# Nanobody design against an actinomycete acyl carrier protein

The target was an acyl carrier protein from Actinomycetes: MQDTKFTLDDLRRVLVEGAGADEGVDLAGDILDVEFDDLGYDSIALLETASRISRESGVPLDDTVASAKTPRELLALINGG

The starting nanobody, numbered sequentially rather than by an antibody scheme: QVQLVESGGGLVQAGGSLRLSCAASGSTFSGLRIGWYRQAPGKQRDFLAVISRRGRTFYADSVKGRFTISRDNAKNTAYLQMNSLKVEDTAVYYCAARPGGPGRPTYWGQGTQVTVSS

Structure prediction before any mutation:
């Protein structure tokens, strides 16, 4: 229960820091409902992203993070809902 | 290991069209993220287009609306349809691929020359 939610901009940053950016995809665009696979992030990259979020935020994230297909779904899991 | 071979380049008049092909061998093509790039003499290599393994496409602003990337997984081939060509499209065109994860492509073709005359 934190007074600061993890934002889409936070997710953009962590994706780039953890796994790098695909030259062909503008993460600054409207990506909220674009599947991670289409953005160029496979399951390994997503697990690394979740691990980084857990370390930075103190929010425990489990294997259900791997079921998030889009940034919208992942942000909902991170923010409790 | 993946090998990529581009074809379809050549000389074309401004306003014309070309279709480039990128044939892949040596790995499961359907799992690859395929991109097209180009490099004009003395310039850095430019991103043009990419297609995800599920067929989602992304384009550089400079070619959006004129170029179309596609893939035919049954033929292990990706394509770049180039319409309304301009002299400034003159470059060596490269097909590139990567199996997964973000970042720069792992595999590159040798390139095919496209020359657009006015």
């Amino acid at each position: 229960m934190q007074d600061t939610k993890f934002t889409l901009d936070d997710l953009r940053r962590v994706l780039v820091e953890g796994a790098g950016a695909d030259e062909g995809v503008d993460l600054a665009g409207d990506i909220l409902d674009v599947e991670f696979d289409d953005l160029g992030y496979d399951s390994i990259a997503l697990l690394e992203t979740a691990s980084r979020i857990s370390r930075e935020s103190g929010v425990p994230l489990d294997d259900t993070v791997a079921s998030a297909k889009t940034p919208r779904e992942l942000l909902a899991l991170i923010n409790g809902g | 290991q993946v090998q990529l071979v581009e074809s379809g380049g050549g000389l074309v008049q401004a306003g014309g069209s070309l279709r480039l092909s990128c044939a892949a061998s040596g790995s499961t093509f359907s799992g690859l993220r395929i991109g097209w790039y180009r490099q004009a003499p003395g310039k850095q290599r430019d991103f043009l287009a990419v297609i995800s393994r599920r067929g989602r496409t992304f384009y550089a602003d400079s070619v959006k609306g004129r170029f179309t990337i596609s893939r035919d997984n049954a033929k292990n081939t990706a394509y770049l349809q180039m319409n309304s060509l301009k002299v400034e499209d003159t470059a060596v065109y490269y097909c590139a691929a990567r199996p997964g994860g973000p970042g720069r492509p792992t595999y590159w073709g040798q390139g095919t020359q496209v020359t657009v005359s006015s």

All structures and binding effects described here were predicted computationally, not measured in experiments.

## Round 1

R53G with G103S ranked worse than the parent sequence. The binder's Arg53, in CDR2, had formed a salt bridge with the target's Asp37, while Gly103 in CDR3 only grazed the target. The variant had no reliable pose, but losing that charge pair was a plausible cost.

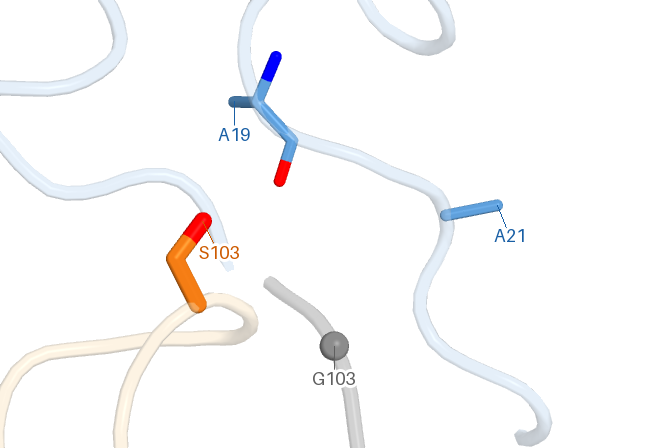
G103S overlaid on the parent pose near target Ala19 and Ala21, with the old residue gray, the new one orange and target residues blue. These views use one predicted model apiece and draw its polar contacts as dashes; the discussion ignores those that don't recur across predictions.

## Round 2

The pair F58S and G100H was predicted to weaken binding. Phe58 in CDR2 had rested against target Val25 and Asp38, a surface serine would struggle to cover. Histidine added bulk where CDR3's Gly100 had just brushed target Asp42. The new contacts could not be placed with confidence.

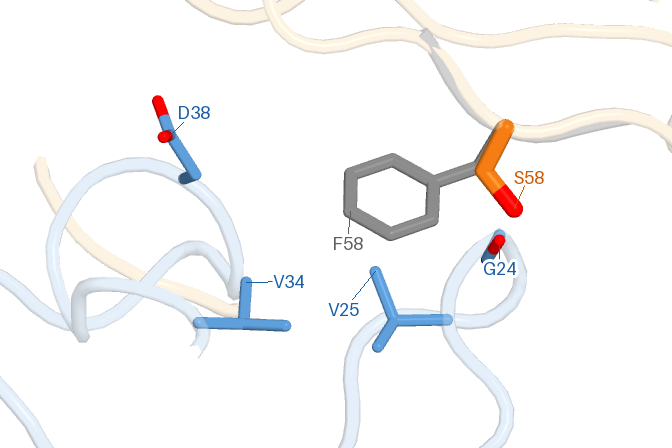
F58S overlaid on the parent pose beside target Val25, Val34 and Asp38.

## Round 3

R33N and F58T together were expected to hurt. Arg33 in CDR1 had reached the target through a salt bridge to Asp22, a hydrogen bond to the Asp38 backbone and packing on Gly40. Short, neutral asparagine probably could not do all this, and threonine again removed the binder's ring at 58. The pose became uncertain.

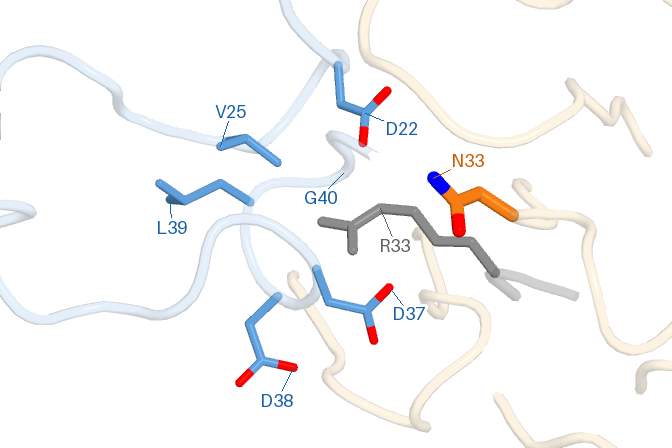
R33N near target Asp22, Asp38 and Gly40.

## Round 4

Combining R56Y, R98Y, G100S and G103Y gave a worse ranking. Arg56 in CDR2 had packed on target Val34 and Asp38, and Arg98 in CDR3 had paired with target Asp22. Tyrosine could not keep that salt bridge, but with several changes and no dependable pose, the cause stayed open.

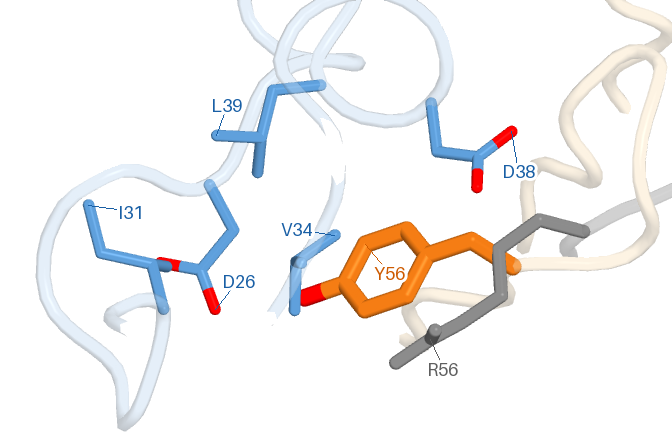
R56Y near target Val34, Asp38 and Leu39.

## Round 5

Weaker binding was predicted for G101A with P102L, both in CDR3. The Gly101 backbone had hydrogen-bonded to target Asp42, and Pro102 had lain against target Ala19, Gly20, Tyr41 and Ala45. Glycine and proline both shape turns, so the loop may have changed form, though no convincing complex emerged to show it.

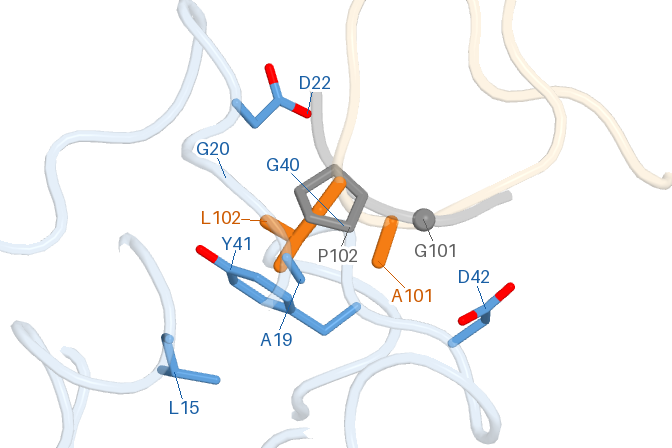
P102L and G101A overlaid on the parent pose near target Ala19, Gly20, Tyr41 and Asp42.

## Round 6

R56W plus G101R ranked worse. The mutations put large side chains at the binder's contact with target Val34 and Asp38 and at its backbone bond to target Asp42. Adding a positive charge near an acid was evidently not enough, and the placement was too uncertain to say why.

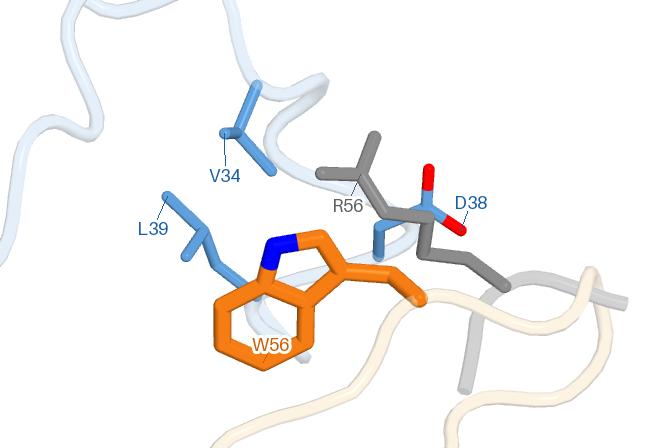
R56W beside target Val34, Asp38 and Leu39.

## Round 7

The set S52N, R53Y, P102S and R104S was expected to hurt. Ser52 in CDR2 had hydrogen-bonded to target Asp38, while the binder's Arg53 and Arg104 had paired with target Asp37 and Glu23. Removing those charges along with the proline's packing may have cost too much, and no trustworthy pose remained.

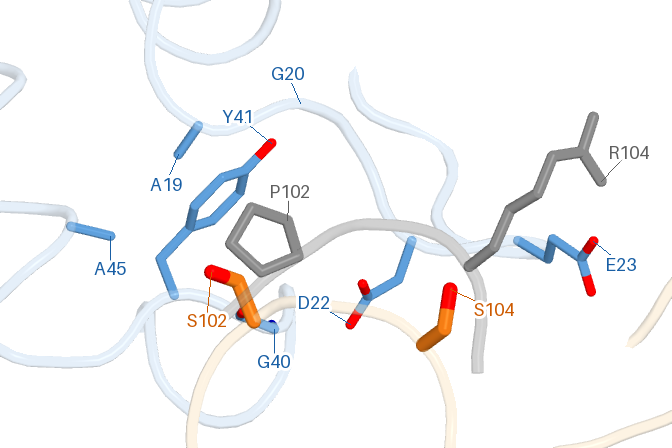
P102S and R104S near target Ala19, Glu23 and Tyr41.

## Round 8

I34V, T57A, G100N and T106S together ranked better, and this design became the parent sequence. Where Gly100 had scarcely met the target, Asn100 hydrogen-bonded to target Asp37 and to the backbones of Asp37 and Tyr41, and packed on Gly40. The binder's Gly101 also gained a backbone-to-backbone bond with target Gly40.

The other mutated positions had no steady contact before or after. Asparagine, whose amide both donates and accepts hydrogen bonds, was therefore the likeliest contributor, although it was not tested alone.

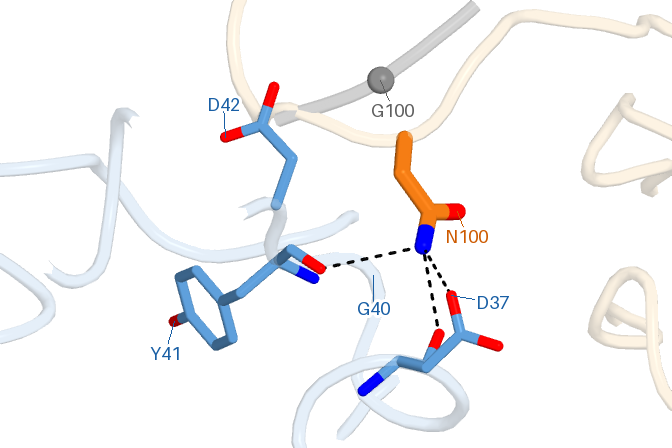
G100N among target Asp37, Gly40, Tyr41 and Asp42.

## Round 9

V50Q, S52V, R56Y and R98G were predicted to weaken binding greatly. The binder's Val50 had no steady contact in the new parent sequence. However, valine at 52 lacked the hydroxyl that had bonded to target Asp38, and glycine at 98 could not pair with target Asp22. Either loss could have mattered, but the pose was unresolved.

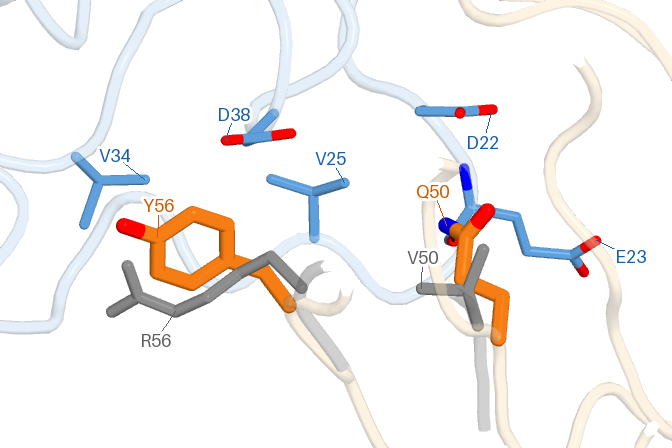
R56Y and V50Q near target Glu23, Val25, Val34 and Asp38.

## Round 10

R33E with R53G ranked far worse. The binder gave up its salt bridges from these positions to target Asp22 and Asp37, and Glu33 brought a negative charge to an already acidic patch. Repulsion was a reasonable inference, though no credible pose supported it.

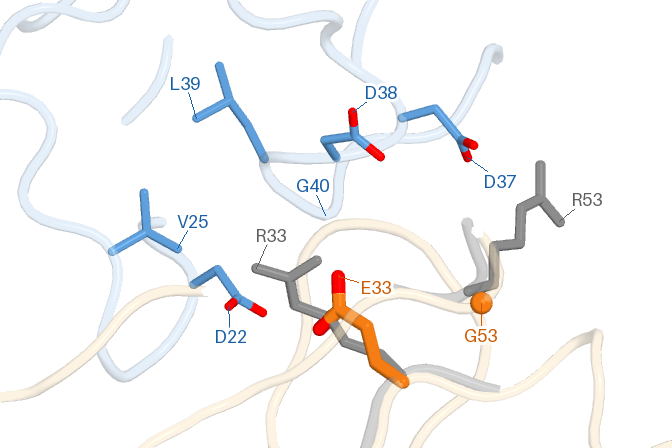
R33E and R53G overlaid on the parent pose near target Asp22, Asp37 and Asp38.

## Round 11

R56I, F58Y, G101K and P102L were expected to hurt badly. The binder shifted: Ile56 kept target Asp38 but lost Val34, and Tyr58 traded target Val25 and Asp38 for Ile31 and Val34. Lys101 lacked the backbone bond to target Gly40, and Leu102 no longer touched target Gly20.

The binder's Arg33 also lost its salt bridge to target Asp22. New contacts, including a backbone bond from framework Tyr59 to target Asp30, apparently did not compensate.

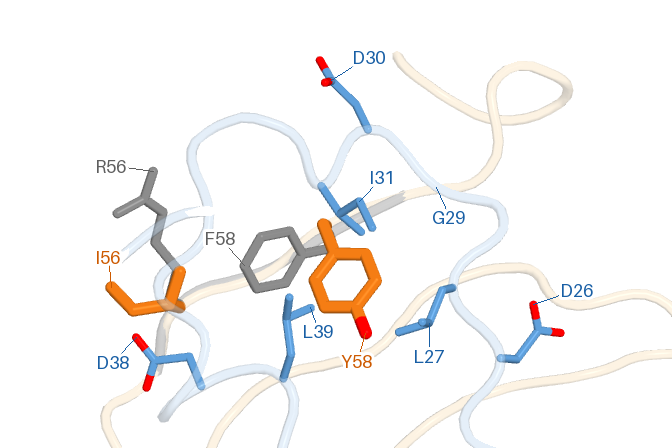
F58Y and R56I, with the old binder overlaid on the new pose, near target Ile31, Asp38 and Leu39.

## Round 12

Much weaker binding was predicted for S52K with F58Y. The small Ser52 had sat directly against target Asp38, so lysine may have been too long despite its complementary charge. Tyrosine added a hydroxyl where Phe58 had packed on target Val25, Asp38 and Leu39. Neither new side chain could be located reliably.

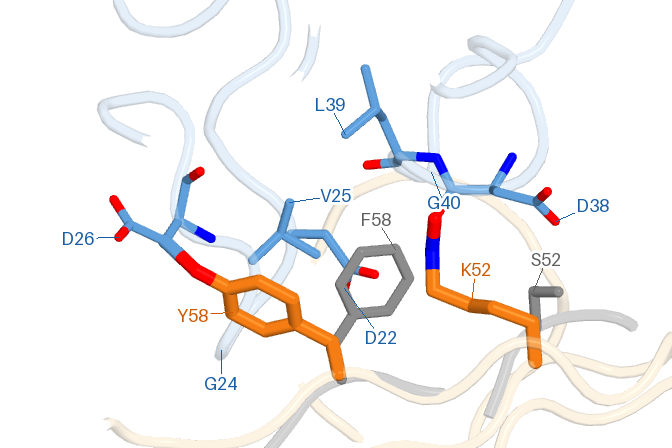
F58Y and S52K near target Val25, Asp38 and Leu39.

## Round 13

R98N and G101E ranked far worse. Asparagine removed the binder's charge pairing from position 98 to target Asp22. Glutamate replaced a glycine whose backbone had bonded to target Gly40, close to the acidic Asp42. Both changes probably worsened the charge match, but the binding mode was unclear.

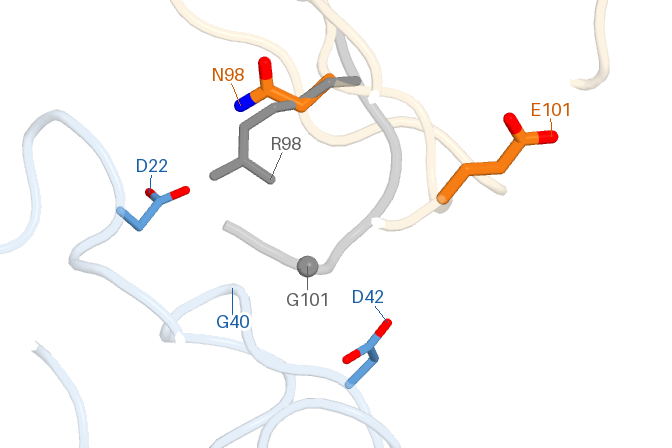
G101E and R98N overlaid on the parent pose near target Asp22, Gly40 and Asp42.

## Round 14

The combination R33H, V50N, R54Y and R98S was expected to hurt severely. The binder's Arg33 and Arg98 had both paired with target Asp22, and Arg54 in CDR2 with target Glu35 and Asp38. The replacements carried little or no positive charge, which plausibly explained why no well-defined pose formed.

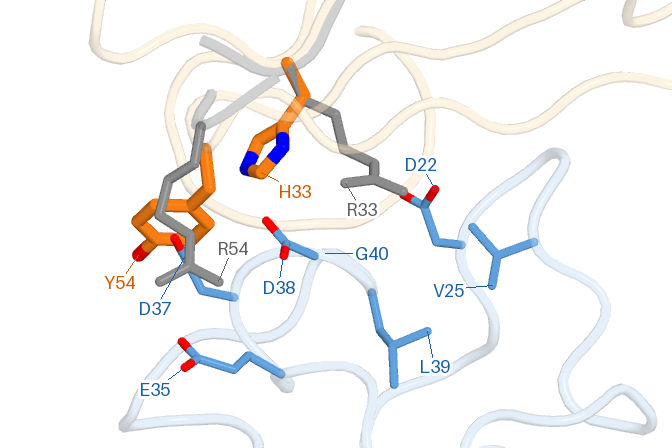
R33H and R54Y overlaid on the parent pose near target Asp22, Glu35 and Asp38.

## Round 15

R56Y with P102A was predicted to strengthen binding greatly, and both mutations entered the parent sequence. Tyr56 packed on target Val34 and Asp38, as arginine had. Ala102 gave up proline's packing on target Ala19, Gly20 and Tyr41, yet the binder's Arg98 and Gly103 gained hydrogen bonds to the target's Glu23 backbone.

Alanine may have let CDR3 settle differently, and a ring may have suited the valine better, but the effects were not separated. R56Y had also appeared in rounds 4 and 9, both times alongside the loss of Arg98.

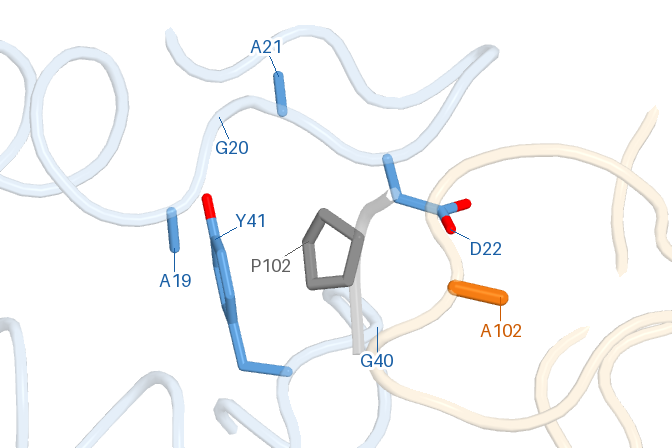
P102A near target Ala19, Gly20 and Tyr41.

## Round 16

Y56R with N100F ranked far worse. The restored Arg56 still touched target Val34 and Asp38. Phe100 packed on target Asp37, Gly40, Tyr41 and Asp42 but made none of asparagine's hydrogen bonds. The pose moved, and the binder's Arg33 lost target Asp22 and Gly40. This suggested that bulk could not replace polar bonds, although the reversion at 56 may have contributed.

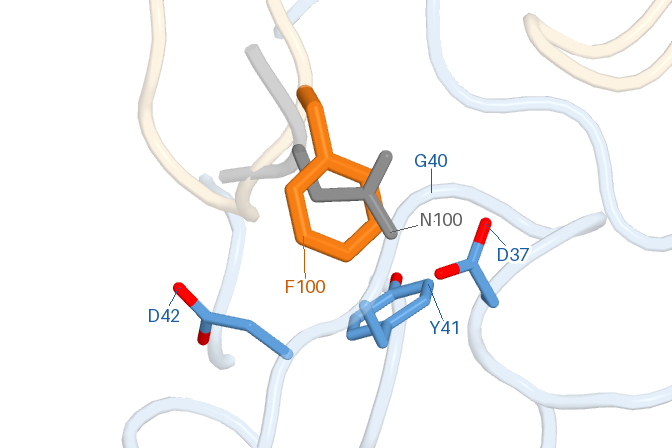
N100F among target Asp37, Gly40, Tyr41 and Asp42.

## Final design and target preferences

The round 15 design was the best overall, carrying I34V, R56Y, T57A, G100N, P102A and T106S. It ranked far better than the start and had a confidently predicted interface.

Final sequence: QVQLVESGGGLVQAGGSLRLSCAASGSTFSGLRVGWYRQAPGKQRDFLAVISRRGYAFYADSVKGRFTISRDNAKNTAYLQMNSLKVEDTAVYYCAARPNGAGRPSYWGQGTQVTVSS

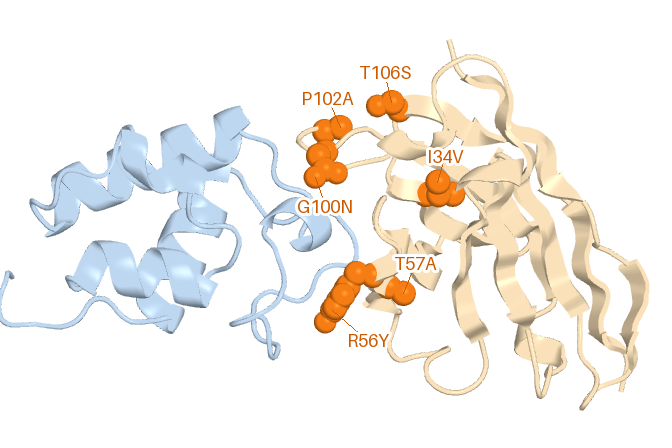
The final complex, with the target pale blue, the binder pale orange and side chains differing from the start as orange spheres.

The predictions favored a binder that met the target's acids with arginines: Arg33 and Arg98 for target Asp22, Arg53 for Asp37, Arg54 for Glu35 and Asp38, and Arg104 for Glu23. Framework Tyr37 also hydrogen-bonded to target Glu23.

They favored small polar side chains at the close contacts, with the binder's Ser52 at target Asp38 and Asn100 at target Asp37 and Tyr41. Aromatic rings supplied packing: Tyr56 on target Val34, Phe58 on Val25 and Leu39, and framework Phe47 on Gly24. In CDR3, the preferred Gly101, Ala102 and Gly103 were all small, and the glycines bonded backbone to backbone with target Gly40 and Glu23.

The predictions argued against removing the salt-bridging arginines, adding acids, replacing Ser52 or Phe58, and placing bulky side chains at binder positions 100 to 103. Because mutations always came in groups, each preference remained an inference.